The target, a YopX family protein from Prevotellaceae: MRTIKFRGKDVFTDAWRYGDLVHNQKVTTTGLEPRTMVGGYEVDPETVGQYTGLKDKNGKEIYEGDVLRSDTYPFSCIEDGVRDNYFAVVYYYEEYARFVTVTIKNPVSNVRGISEGNHGDVSRDEMLYFEVVGSVHDKEWQEKLNLKTE

The starting design, an 82-residue minibinder: GEEERRKRERRRLDGRKNEARRALFRAMKVGDYEGMLAAAREVSAILEEMLPVAAPKQIPGIREKLRNLAILERKLERKIAQ

The two are predicted to dock like this:
Amino acid sequence: MRTIKFRGKDVFTDAWRYGDLVHNQKVTTTGLEPRTMVGGYEVDPETVGQYTGLKDKNGKEIYEGDVLRSDTYPFSCIEDGVRDNYFAVVYYYEEYARFVTVTIKNPVSNVRGISEGNHGDVSRDEMLYFEVVGSVHDKEWQEKLNLKTE
Amino acid sequence: GEEERRKRERRRLDGRKNEARRALFRAMKVGDYEGMLAAAREVSAILEEMLPVAAPKQIPGIREKLRNLAILERKLERKIAQ
């Protein structure tokens, strides 16, 4: 059976919550309002990400929105010796109806930010070359790698 | 329509590209430089086929990937020639 699970940032604590995704309602002073929950906690719906079903080179589970790093990625990192890291984001690409990696920093080019058309694959063979280092929903990564929504 | 046909073709080519990418990573795992070169060339050929059906916003990224693949292919050719 395929493992289906999610994460999201808790609206009260900003902590990552993991588990089942539920869309229900909460009572407010103006009536019923929609509410998004993960693992029994109310989360910011903008931060919800699905588990891809794959793990990085260290066995860490890879979720939609993860920032991946590699120093051995063959399209960009085949230099002998030490060189700069390659960074990508795990992104759900609606046109292909699948998870992809989208380049956000390539040590051999001037690409910065999300670059459409420059996709990698979320596959067992490819993910063994990556390490999860954060999320696009972490402020530090948004600023460090210019990961703005526009 | 024509745009739906272009989207279907992009999805088909994306599938073939990912098969070639998996072959590249498998060859890399065992140090098969000739296998890596063959797979890289296949990815390049598929991206060239994708350009005429790509959406305008995808074209810069595809061209950059092709540039990086050309660099990879040259490095592999030199490695094999040694």

The binder's first and third helices meet a target surface that mixes aromatic residues (Tyr73, Phe75, Tyr96, Tyr129) with acidic ones (Glu95, Asp121, Glu126), alongside Arg98 and a loop from Ser115 to Asn118. All structures and outcomes here are computed, not measured. Each round mutates the current lead, initially the starting design.

## Round 1

Binder Arg21 hydrogen-bonds to target Tyr73 and pairs with Glu126, Leu72 rests against target Pro74, Phe75 and Ile78, and Glu64 is peripheral. What does Arg21→Trp + Glu64→Thr + Leu72→Lys do?

Prediction: The effect is strongly negative, and no reliable binding pose emerges. Losing a salt bridge and charging a hydrophobic contact could both contribute.

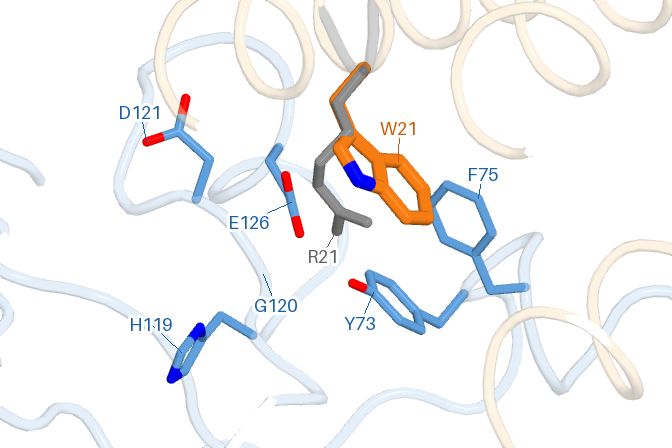
Arg21→Trp overlaid on the lead's pose near target Tyr73 and Glu126, with the old side chain gray, the new orange and target residues blue. The close-ups each come from a single predicted structure, whose polar contacts are dashed; some don't hold up in repeat predictions, and the text doesn't count them.

## Round 2

Binder Gly31 has no steady partner, while Lys65 hydrogen-bonds to target Asn118. How does Gly31→Lys + Lys65→Ala fare?

Prediction: Affinity rises, making this the current lead. Ala65 still touches target Asn118, Lys31 grazes Cys77, and binder Met36 and Ile71 gain contacts with target Ile78 and Phe75. The extra hydrophobic packing may explain the gain, though neither mutation is tested alone.

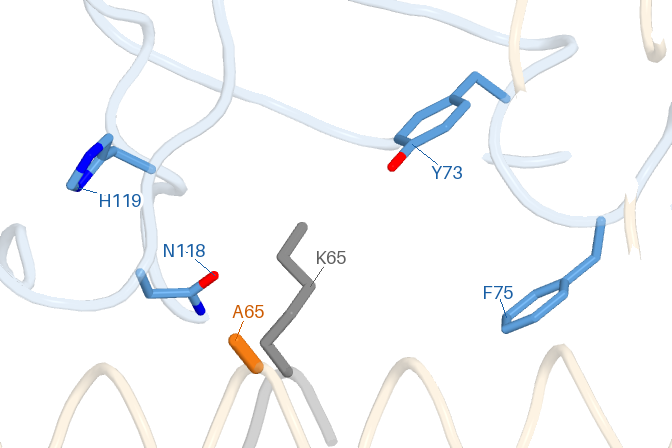
Lys65→Ala beside target Asn118 and His119.

## Round 3

Binder Met28 lies against target Tyr73, Cys77 and Tyr129, while Arg22 and Lys31 brush the surface. What follows from Arg22→Asp + Met28→Val + Lys31→Ala?

Prediction: Binding is severely impaired, with no dependable pose. Valine may lack methionine's reach, and aspartate may repel target Asp121.

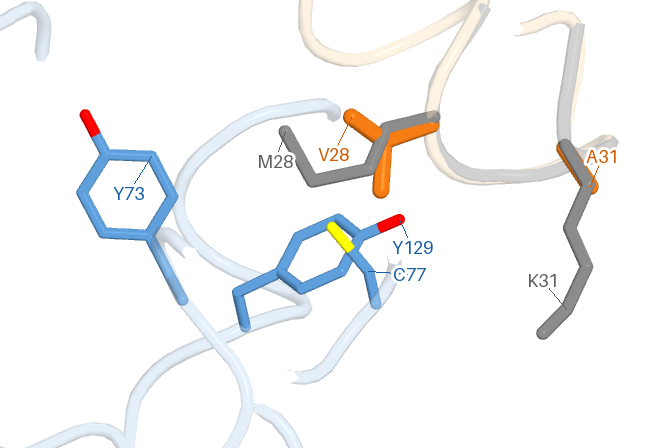
Met28→Val + Lys31→Ala overlaid on the lead's pose, near target Tyr73, Cys77 and Tyr129.

## Round 4

Binder Arg10 and Arg21 form salt bridges with target Glu95 and Glu126, and Gly61 skims the target's Ser115 loop. What about Arg10→Leu + Arg21→Met + Gly61→Ala?

Prediction: Affinity falls sharply. The binder shifts, and although Ala61 meets target Gly117 and Asn118, Leu10 and Met21 hardly engage. Losing both salt bridges is a plausible cause.

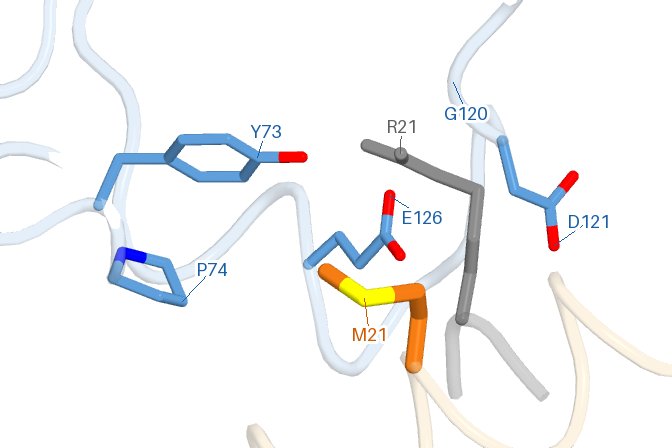
Arg21→Met near target Tyr73 and Glu126.

## Round 5

Binder Arg10 pairs with target Glu95, and Arg22 grazes Asp121. Lys17 hydrogen-bonds to the backbone of target His119, close to the like-charged Arg98. How does Arg10→Gln + Lys17→Met + Arg22→Leu turn out?

Prediction: The combination is highly deleterious, leaving the pose uncertain. Removing three positive charges probably suits this acidic surface poorly.

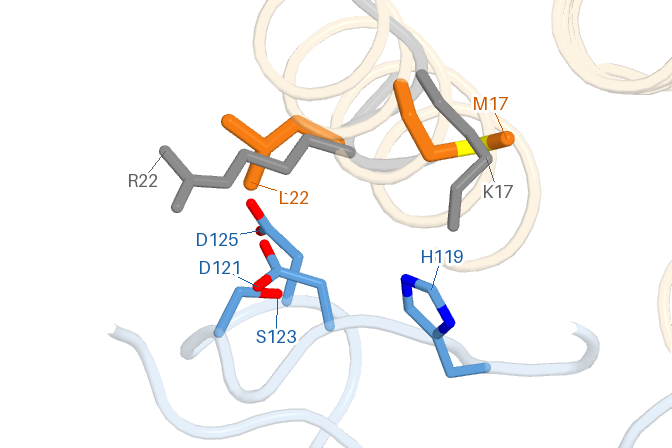
Lys17→Met + Arg22→Leu overlaid on the lead's pose, near target His119 and Asp121.

## Round 6

Binder Lys75 contacts target Phe75 and Ile78 and pairs with Glu79, while binder Lys79 just reaches target Ile78. What does Lys75→Arg + Lys79→Phe bring?

Prediction: The effect is neutral, so the lead stays. Arg75 keeps the salt bridge. Phe79 settles against target Ile78 as binder Tyr33 and position 75 leave it, perhaps an even trade.

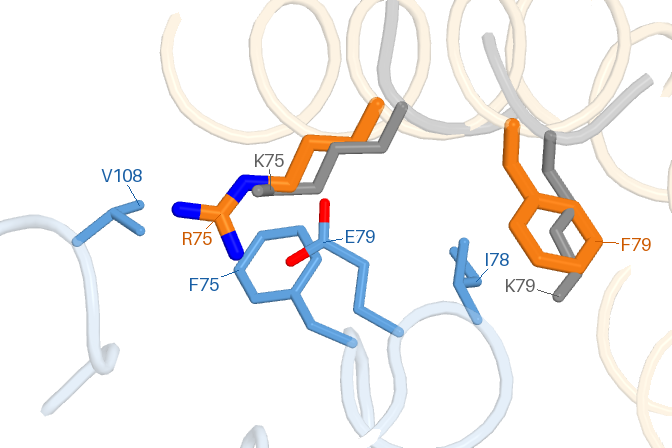
Lys75→Arg + Lys79→Phe beside target Phe75, Ile78 and Glu79.

## Round 7

Binder Arg21 pairs with target Glu126, and Phe25 sits against target Tyr73, Asp125, Glu126 and Tyr129. What happens with Arg21→His + Phe25→Leu?

Prediction: The effect is markedly negative. His21 hydrogen-bonds to target Tyr73 and Glu126, and Leu25 keeps every partner but Asp125. Hydrogen bonds may be a poor substitute for a charge pair, and leucine covers less surface.

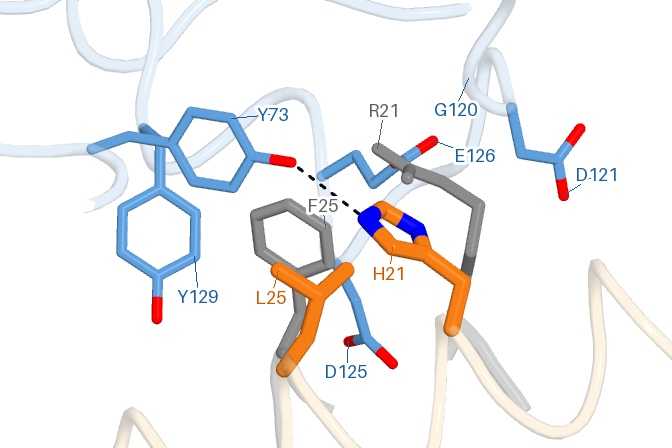
Arg21→His + Phe25→Leu among target Tyr73, Glu126 and Tyr129.

## Round 8

Binder Tyr33, Leu72 and Lys75 share the target's Phe75 and Ile78 patch, with Lys75 also pairing with Glu79. How does Tyr33→Trp + Leu72→Val + Lys75→Tyr do?

Prediction: Affinity drops steeply. Trp33 finds no steady partner, Val72 scarcely reaches target Phe75, and Tyr75 keeps Ile78 without the salt bridge. Looser coverage of this patch is the likely reason.

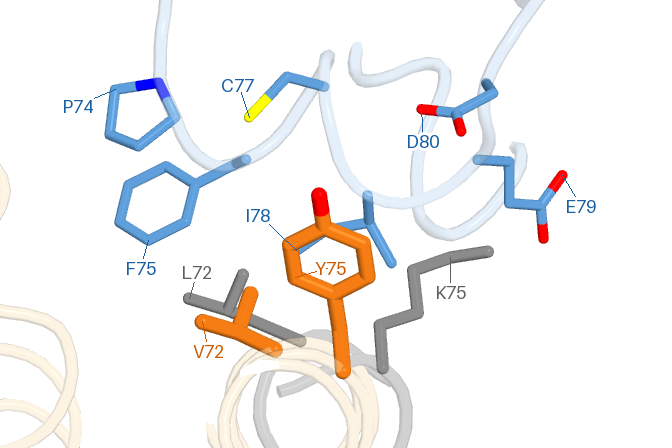
Leu72→Val + Lys75→Tyr near target Phe75, Ile78 and Glu79.

## Round 9

Binder Arg11 and Asp14 touch target Tyr96, and Asp14 also pairs with Arg98 and hydrogen-bonds to His119. Binder Gln58 hydrogen-bonds to target Tyr93 and Glu95. What comes of Arg11→Val + Asp14→Phe + Gln58→Arg?

Prediction: Binding improves, and this becomes the current lead. Val11 makes little contact, but Phe14 nestles against target Tyr96, Arg98, Val100 and His119. Arg58 pairs with target Glu95, hydrogen-bonds to Tyr96 and lies along Tyr93, Glu116, Gly117 and His119. Broader packing and a new charge pair plausibly outweigh Asp14's lost salt bridge, though the credit cannot be divided.

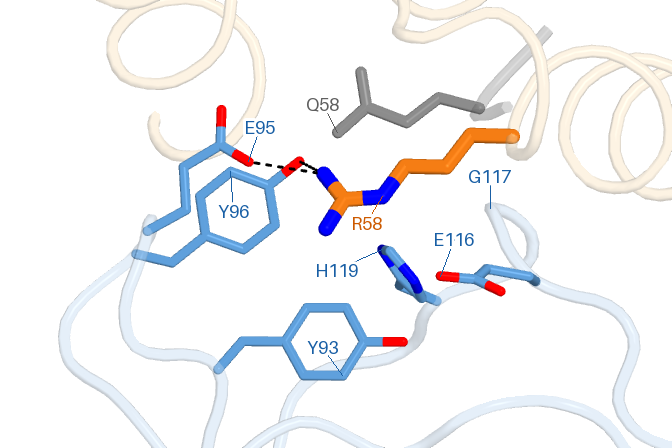
Gln58→Arg among target Tyr93, Glu95 and Tyr96.

## Round 10

Binder Arg21 bonds with target Tyr73 and Glu126, while Phe25 now also reaches target Pro74 and Phe75. What is the effect of Arg21→Gln + Phe25→His?

Prediction: Binding is greatly impaired. Gln21 makes only glancing contact. His25 hydrogen-bonds to target Glu126 but leaves Pro74, Phe75 and Asp125. The patch seems to prefer a positive charge beside a nonpolar ring.

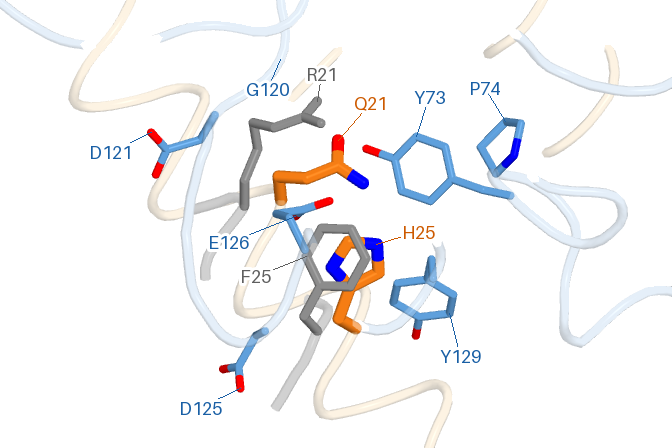
Arg21→Gln + Phe25→His near target Tyr73, Pro74, Glu126 and Tyr129.

## Round 11

Binder Phe14 sits by target Val100 and His119, Gly61 makes a backbone hydrogen bond with target Glu116, and Glu64 hydrogen-bonds to Ser115. What about Phe14→Tyr + Gly61→His + Glu64→Asp?

Prediction: Affinity falls substantially. Tyr14 loses target Val100 and His119, His61 lodges against the loop, Asp64 switches to Ser109, and binder Arg58 loses its salt bridge. The added hydroxyl or the bulk at 61 may disturb the fit.

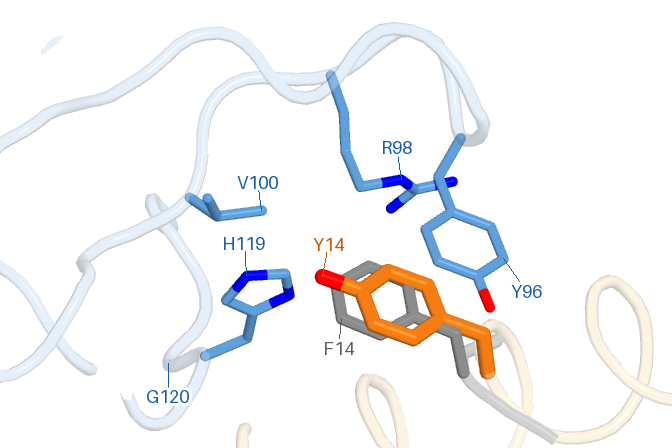
Phe14→Tyr beside target Tyr96, Arg98, Val100 and His119.

## Round 12

Binder Arg22 pairs with target Asp121, Phe25 covers the patch around target Tyr73 and Tyr129, and Lys75 now only brushes Ile78. How does Arg22→Gln + Phe25→Asp + Lys75→Leu fare?

Prediction: The effect is severely negative, with no credible pose. Aspartate would replace ring packing with a negative charge facing target Asp125 and Glu126.

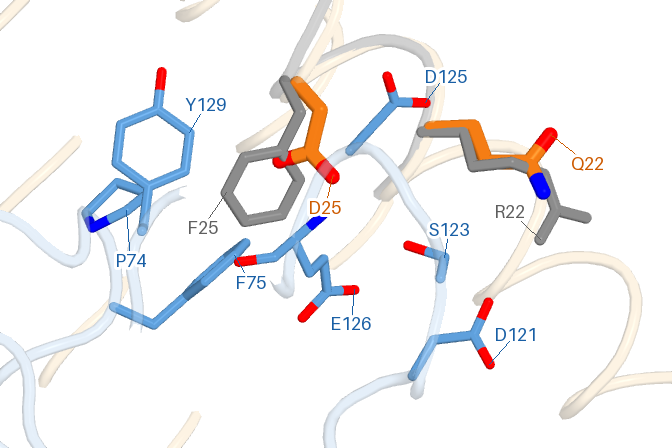
Arg22→Gln + Phe25→Asp overlaid on the lead's pose, near target Asp121, Asp125 and Glu126.

## Round 13

Binder Arg21 and Phe25 both contact target Tyr73, Phe75 and Glu126. What does Arg21→Ser + Phe25→Leu do?

Prediction: The pair is deleterious. Ser21 barely reaches target Glu126, and Leu25 retains Phe75, Asp125, Glu126 and Tyr129 but loses Tyr73 and Pro74. Lost charge and reduced packing probably both matter.

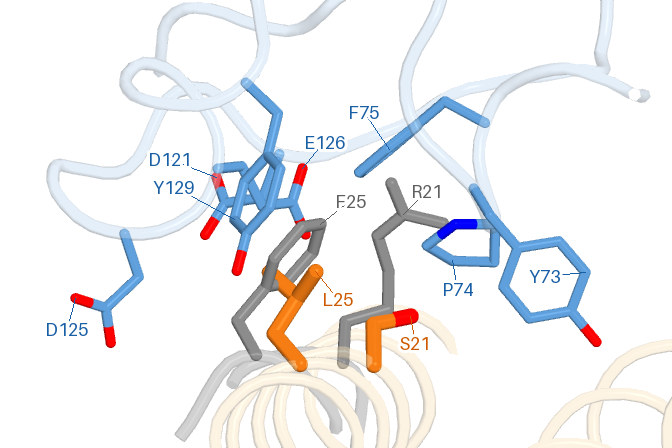
Arg21→Ser + Phe25→Leu near target Tyr73, Phe75 and Glu126.

## Round 14

Binder Arg58 pairs with target Glu95, Gly61 bonds to the Glu116 backbone, and Ile71 touches Ile78 and Glu79. What follows from Arg58→Phe + Gly61→Tyr + Ile71→Val?

Prediction: Affinity declines heavily. Both new rings rest near target Ser115, and Val71 moves to Phe75. The salt bridge and backbone bond vanish, along with binder Glu64's hydrogen bond, suggesting that ring packing cannot replace these polar links.

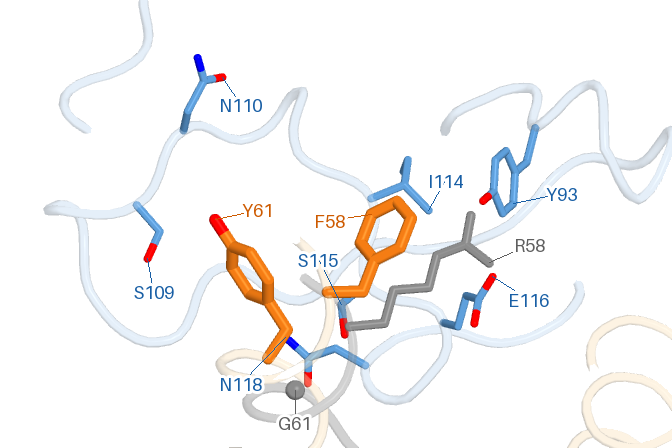
Arg58→Phe + Gly61→Tyr near target Ile114, Ser115 and Glu116.

## Round 15

Binder Phe14 and Arg58 both contact target Tyr96 and His119, while Lys29 grazes Tyr129. How does Phe14→Tyr + Lys29→Leu + Arg58→Gln turn out?

Prediction: Binding is badly impaired, and the pose is unresolved. Gln58 gives up the charge facing target Glu95, but earlier leads docked with it, so the other mutations may share responsibility.

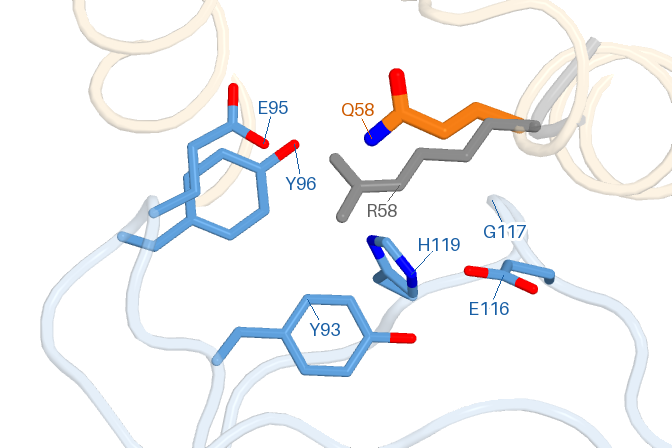
Arg58→Gln overlaid on the lead's pose, near target Tyr93, Glu95 and Tyr96.

## Round 16

Binder Gly15 has no steady partner, and Lys29 lightly touches target Tyr129. What does Gly15→Asp + Lys29→Arg bring?

Prediction: Affinity is essentially unchanged, and the lead stays. Asp15 pairs with target Arg98, while Arg29 rests on Tyr129 and makes a backbone hydrogen bond with it. These new contacts do not explain the flat result.

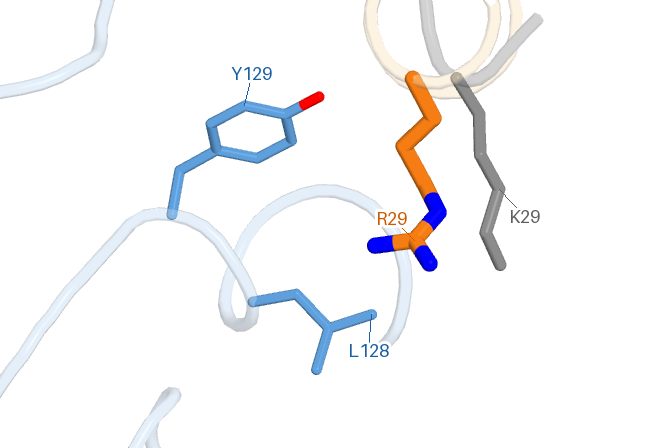
Lys29→Arg beside target Leu128 and Tyr129.

## The final design

The best design comes from round 9: GEEERRKRERVRLFGRKNEARRALFRAMKVKDYEGMLAAAREVSAILEEMLPVAAPKRIPGIREALRNLAILERKLERKIAQ

It carries Arg11→Val + Asp14→Phe + Gly31→Lys + Gln58→Arg + Lys65→Ala. Its interface is confidently modelled, and its predicted binding is far better than the starting design's.

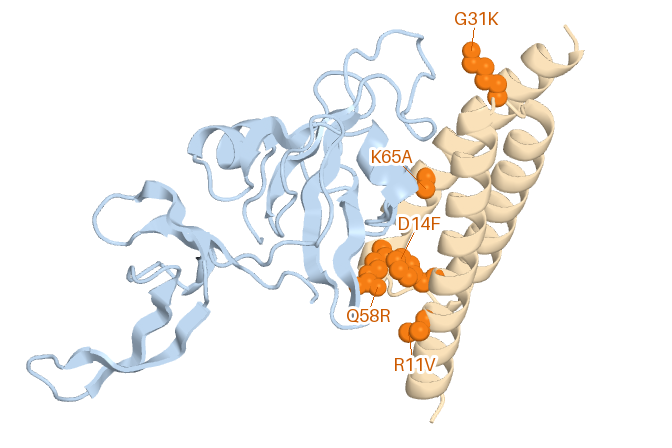
The final complex, with the target pale blue, the binder pale orange and side chains that differ from the start as orange spheres.

## What this target wants

Mutations always came in groups, so preferences at single positions are inferences. The predictions favor two phenylalanines on the binder's first helix: Phe14 against target Tyr96, Val100 and His119, and Phe25 against target Tyr73, Pro74, Phe75 and Tyr129. They also favor arginines facing acids, chiefly binder Arg21 at target Glu126 and Arg58 at Glu95, supported by binder Arg10 and Arg22. Binder Gly61 suits the close approach to the target's Glu116 backbone, and hydrophobic side chains suit the Phe75 and Ile78 patch.

The predictions disfavor combinations that remove those arginines, make position 25 smaller or polar, put tyrosine at 14 or enlarge position 61. Extra contacts from binder positions 15, 29 and 79 bring no predicted gain in the combinations tried.